# Nanobody substitutions against the ScaH dockerin

The target is the dockerin of ScaH from Ruminococcus flavefaciens FD-1. The site is mostly helical and mixes nonpolar side chains with small hydroxyl-bearing ones. Every structure and outcome here is a computer prediction, and no binding has been measured.

Target sequence: MASKPQYRLGDVDFNGIIDGRDATAVLTEYARISTGKPAEFVGNTALAADVNKDNMIDAADATHILTYYAISSTRDDITSDDYFALHQPLRG

Starting nanobody: QVQLQESGGGLVQAGGSLRLSCAASGTDSIILFDGWYRQAPGKERELVAGIAFDGLTYYADSVKSRFTISRDNAKNTVYLQMNSLKPEDTAVYYCAAILLDYDGPFYWGQGTQVTVSS

Numbering runs sequentially along each chain rather than following an antibody scheme. Substitutions are always in the nanobody, and each trial is compared with the parent sequence, the best design so far. The starting nanobody has no reliable placement on the target.

## Trial 1: Leu56Gly, Asp103Asn

CDR2 loses a leucine side chain and CDR3 a negative charge; neither old residue has assignable contacts. The predicted effect is negative. Placement stays uncertain, leaving no structural explanation.

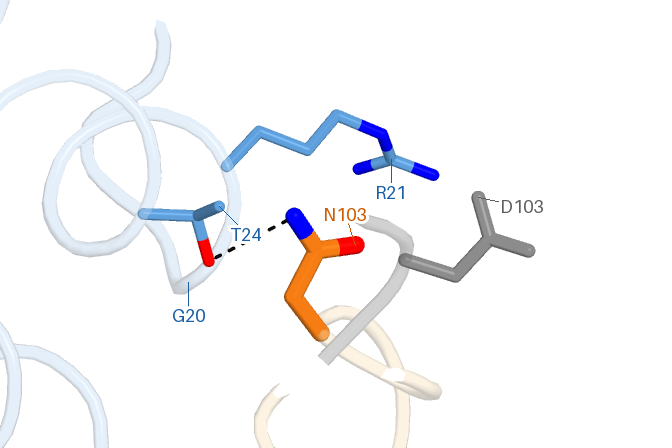
Asp103Asn near target Gly20, Arg21 and Thr24, with the old binder laid onto the new pose (old side chain gray, new orange, target residues blue). The close-ups each come from a single predicted structure, whose polar contacts are dashed; the text counts only contacts that most of the models share.

## Trial 2: Phe53Tyr, Phe106Tyr

Phenylalanines in CDR2 and CDR3, their partners unknown, each gain a hydroxyl. The modelled interface deteriorates, and no dependable pose emerges.

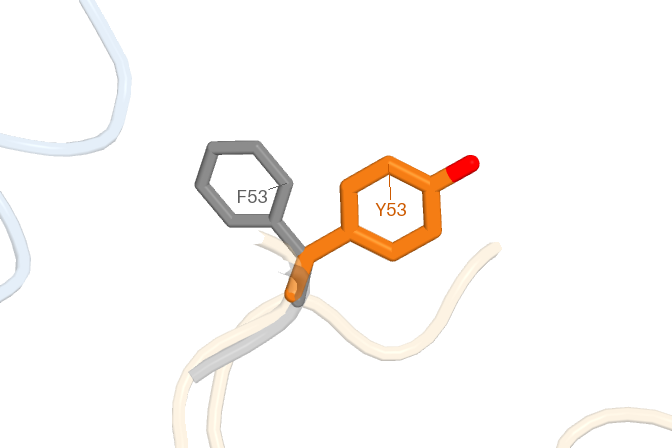
Phe53Tyr, with the old binder laid onto the new pose and no target residue close enough to draw.

## Trial 3: Phe53Ile, Asp54Asn

Within the still unplaced CDR2, a ring becomes a branched chain and an acid becomes an amide. The pair has a negative predicted effect, with contacts still undefined.

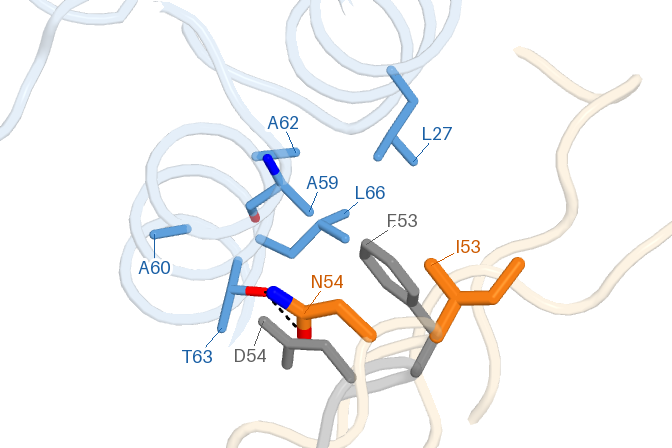
Phe53Ile and Asp54Asn near target Leu27, Ala59, Thr63 and Leu66.

## Trial 4: Asp54Tyr, Asp103Ser

Aspartates without known partners in CDR2 and CDR3 give way to neutral, hydroxyl-bearing residues. The modelled interface deteriorates. Removing both charges does not settle the nanobody's position.

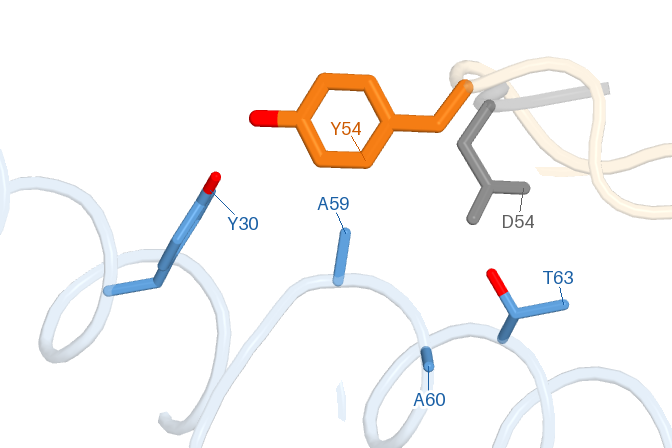
Asp54Tyr near target Tyr30, Ala59, Ala60 and Thr63.

## Trial 5: Leu56Pro, Asp103Leu

Proline constrains the CDR2 backbone and leucine makes CDR3 more hydrophobic, at positions with no established contacts. The predicted effect is negative, and the pose is too uncertain to say why.

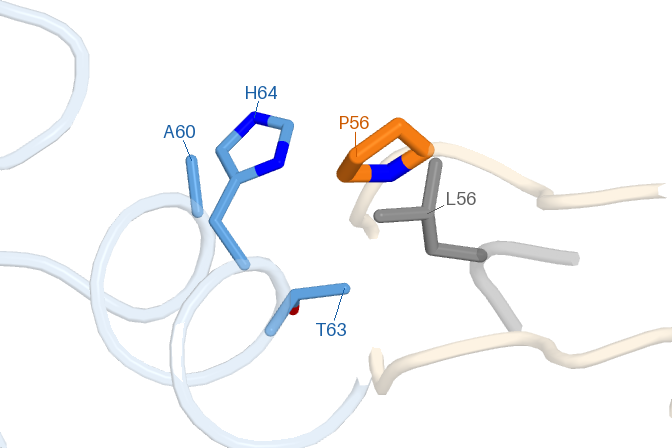
Leu56Pro near target Ala60, Thr63 and His64.

## Trial 6: Ala52Arg, Gly104Phe

Small residues in CDR2 and CDR3, neither with a known partner, become bulky. The modelled interface deteriorates. Crowding is possible but cannot be checked without a credible pose.

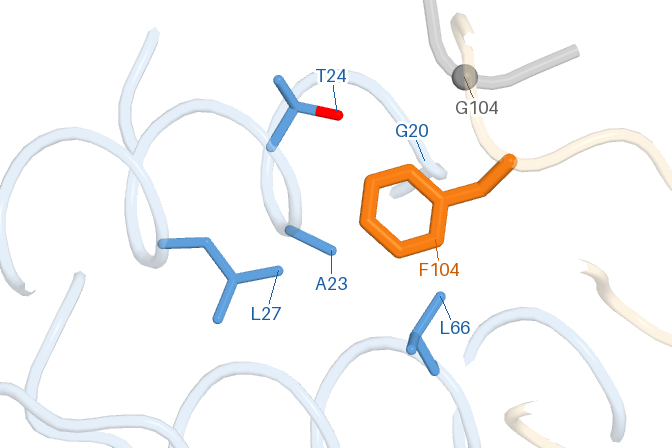
Gly104Phe near target Gly20, Ala23, Thr24, Leu27 and Leu66.

## Trial 7: Asp103Ser, Phe106Gly

CDR3, its contacts unresolved, sheds a charge and an aromatic ring. The predicted effect is negative. The nanobody remains unplaced, and the starting design stays the parent sequence.

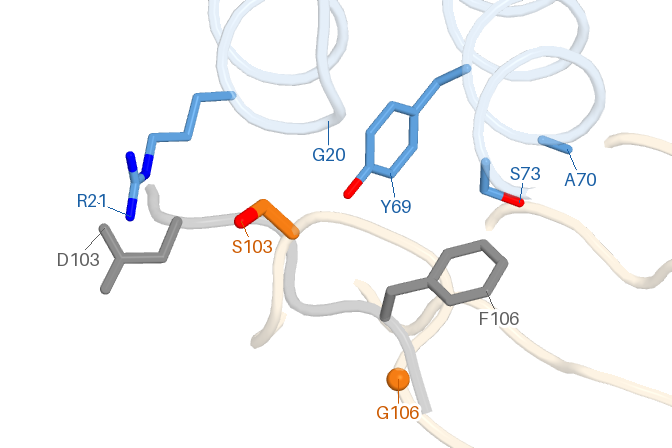
Asp103Ser and Phe106Gly near target Gly20, Arg21, Tyr69, Ala70 and Ser73.

## Trial 8: Leu100Phe, Tyr102Pro

At CDR3 positions with no defined partners, one ring is added and another gives way to proline. The modelled interface improves, and both substitutions enter the parent sequence.

A credible pose now appears, with Phe100 lying against target Thr24 and Leu27 and Pro102 grazing target Arg21. The phenyl ring may cover that patch better than leucine while proline restrains the loop, but their contributions cannot be separated.

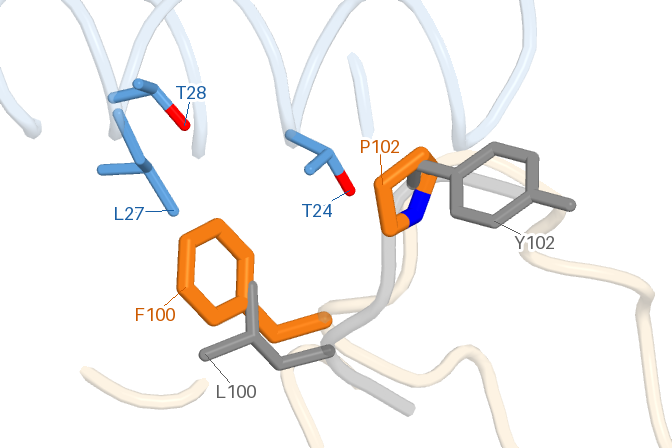
Leu100Phe and Tyr102Pro near target Thr24, Leu27 and Thr28.

## Trial 9: Phe53Leu, Asp54Ile

In CDR2, Phe53 rests on target Leu27, Ala59 and Leu66, and Asp54 meets target Thr63. Making both aliphatic has a negative predicted effect. The pose becomes unreliable again, suggesting that the broad ring, the polar neighbour or both help seat the loop.

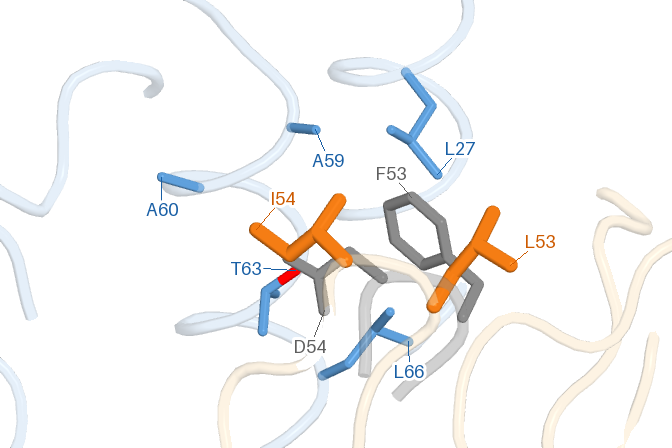
Phe53Leu and Asp54Ile near target Leu27, Ala59, Thr63 and Leu66.

## Trial 10: Pro105Gly, Phe106Leu

In CDR3, Pro105 has no consistent target contact, while Phe106 covers target Tyr69, Ala70 and Ser73. With glycine and leucine in their places, the modelled interface improves greatly, and both are carried forward.

Leu106 keeps only target Tyr69, which Gly105 also brushes. Nearby, nanobody Gly104 gains a backbone-to-backbone hydrogen bond with target Gly20. A freer backbone and a smaller side chain may together let the loop settle against the helix.

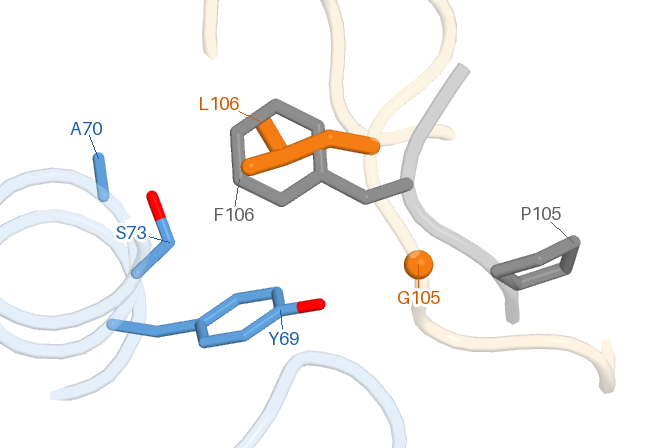
Pro105Gly and Phe106Leu near target Tyr69, Ala70 and Ser73.

## Trial 11: Ala52Ser, Asp103Tyr

Ala52 in CDR2 sits against target Thr63, and Asp103 in CDR3 just reaches target Arg21. One gains a hydroxyl and the other becomes aromatic. The predicted effect is positive, and both join the parent sequence. Ser52 and Tyr103 touch the same partners only lightly, so the contacts do not explain the gain.

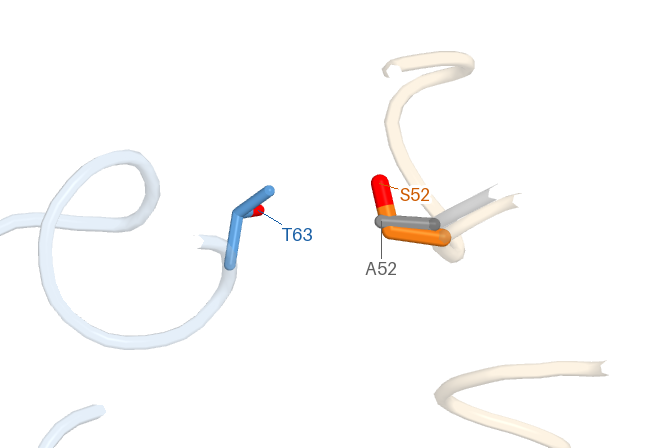
Ala52Ser beside target Thr63.

## Trial 12: Tyr103Arg, Leu106Met

Tyr103 skims target Arg21 and Leu106 leans on target Tyr69; both become long, flexible residues. The modelled interface deteriorates.

Met106 extends to target Ala70 and Ser73, but nanobody Phe100 loses target Leu27, which may outweigh the added coverage. Arg103 still skims target Arg21, a potentially unfavorable meeting of like charges.

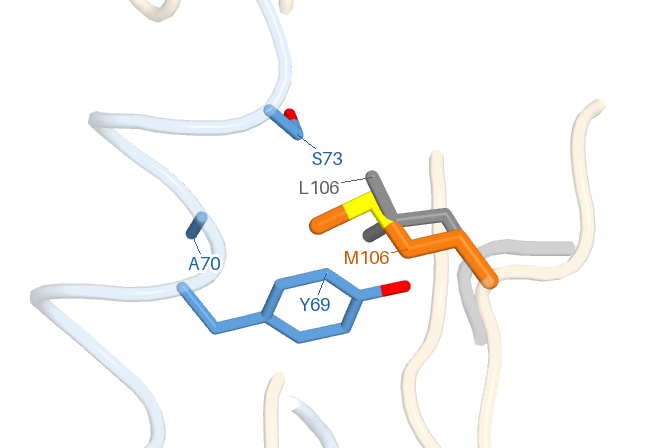
Leu106Met near target Tyr69, Ala70 and Ser73.

## Trial 13: Tyr58Arg, Leu106Pro

Tyr58 in CDR2 lies across target Thr67 and Ile71, while Leu106 contacts target Tyr69. Arginine and proline together have a strongly negative predicted effect. No trustworthy pose survives. Placing a charge against isoleucine, constraining the CDR3 backbone, or both could be responsible.

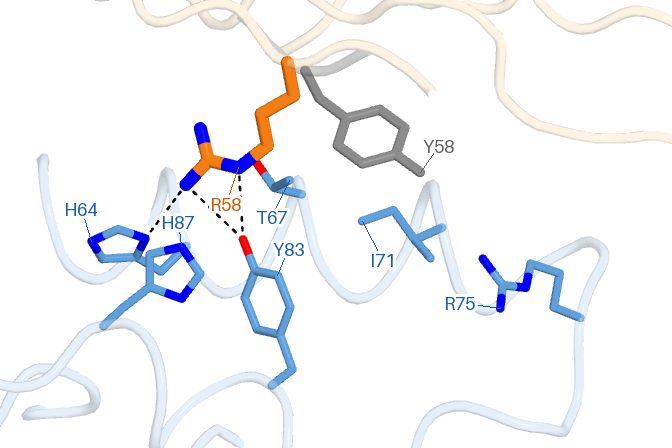
Tyr58Arg near target His64, Thr67, Ile71 and Arg75.

## Trial 14: Phe33Pro, Leu99Met

Phe33 in CDR1 spans target Leu66, Thr67 and Ala70, whereas Leu99 in CDR3 only grazes target Thr24. With proline and methionine there, the modelled interface deteriorates sharply and placement becomes uncertain. Losing the well-packed ring is the likelier cause, though it is not tested alone.

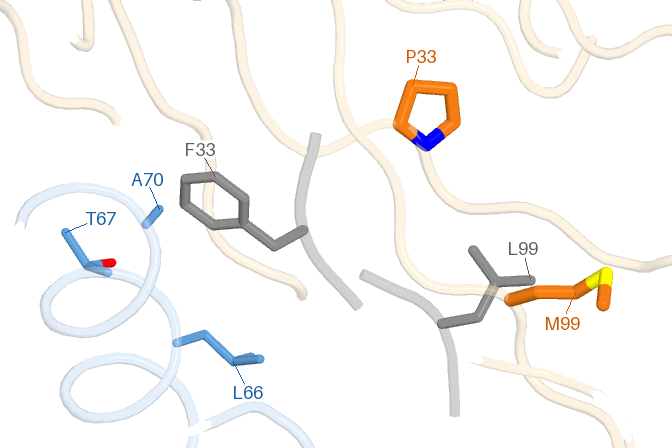
Phe33Pro and Leu99Met, laid onto the earlier design's pose, with target Leu66, Thr67 and Ala70.

## Trial 15: Asp54Asn, Leu106Met

In the current parent sequence, Asp54 both touches and hydrogen-bonds to target Thr63, and Leu106 rests on target Tyr69. The predicted effect of asparagine and methionine is strongly negative.

Asn54 loses the hydrogen bond and only brushes target Ala59 and Thr63, perhaps because an amide is a weaker acceptor than a carboxylate. As in trial 12, Met106 adds target Ala70 and Ser73 while nanobody Phe100 leaves target Leu27.

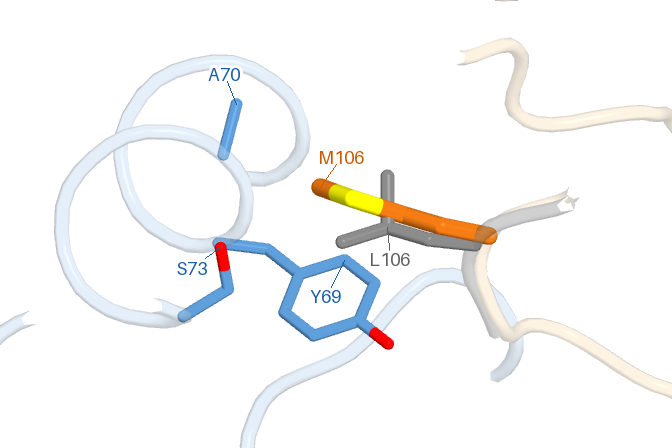
Leu106Met with target Tyr69, Ala70 and Ser73.

## Trial 16: Gly104Asn, Leu106Arg

Gly104 bonds through its backbone to target Gly20, and Leu106 meets target Tyr69. When both become larger and polar, the modelled interface deteriorates markedly.

Asn104 contacts target Gly20 and Arg21 and hydrogen-bonds to target Thr24, while Arg106 lies against target Tyr69 and bonds to its backbone. However, the backbone bond to target Gly20 disappears, as do nanobody Arg45's bond to target Thr74 and nanobody Phe100's contact with target Leu27. The new interactions seem to come at the cost of the wider fit.

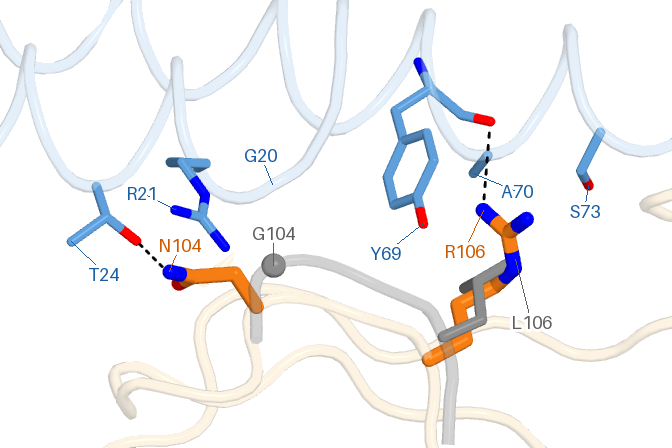
Gly104Asn and Leu106Arg near target Gly20, Arg21, Thr24 and Tyr69.

## Trial 17: Asp54His, Pro102Tyr

Asp54, hydrogen-bonded to target Thr63, becomes histidine, and Pro102, lightly touching target Arg21, reverts to tyrosine. The predicted effect is negative.

His54 rests against target Ala59 instead, and nanobody Ser52 takes up a hydrogen bond to target Thr63. Tyr102 still only skims target Arg21. The substitute bond apparently cannot offset losing the aspartate, the proline's restraint, or both.

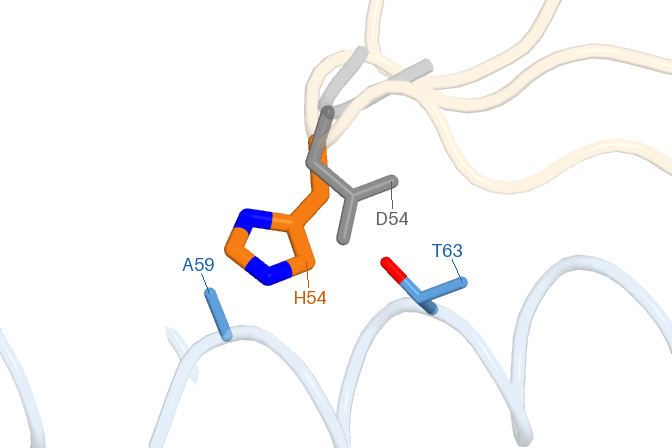
Asp54His near target Ala59 and Thr63.

## The resulting design

The best design comes from trial 11 and carries Ala52Ser, Leu100Phe, Tyr102Pro, Asp103Tyr, Pro105Gly and Phe106Leu. Its modelled interface is far better than the start's, although confidence in it is moderate.

Resulting nanobody: QVQLQESGGGLVQAGGSLRLSCAASGTDSIILFDGWYRQAPGKERELVAGISFDGLTYYADSVKSRFTISRDNAKNTVYLQMNSLKPEDTAVYYCAAILFDPYGGLYWGQGTQVTVSS

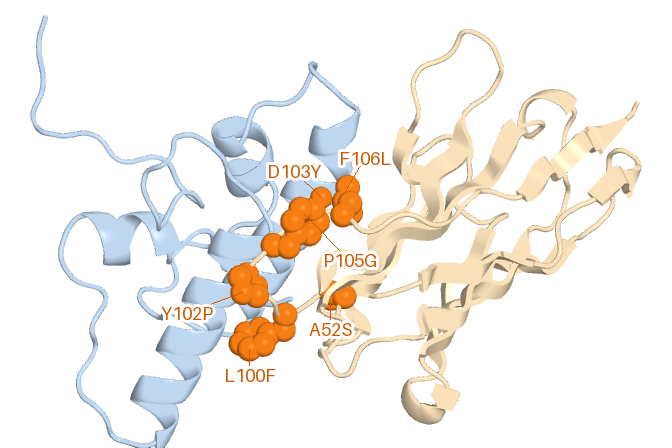
The whole complex, with the target pale blue, the nanobody pale orange and side chains that differ from the start as orange spheres.

## What the predictions favor

The predictions favor nonpolar coverage of the target's helices. Nanobody Phe33, Phe53, Tyr58 and Phe100 supply aromatic rings over target Leu27, Leu66, Thr67 and Ile71, supported by aliphatic nanobody residues Leu32, Leu47, Leu56 and Ile98.

Polar groups hold the edges. Nanobody Asp54 bonds to target Thr63, while in the framework Tyr37 bonds to target Ala70 and Ser73, and Arg45 to target Thr74.

In CDR3, the favored combination is proline at 102, glycines at 104 and 105, and leucine at 106 against target Tyr69, with a backbone bond to target Gly20. Nanobody Ser52 and Tyr103 are favored together, for unclear reasons.

The predictions argue against removing the contacting rings, replacing Asp54, enlarging Gly104, or putting methionine, arginine or proline at 106, though all of this evidence comes from paired substitutions. Extra local contacts are a poor trade when nanobody Phe100 loses its hold on target Leu27.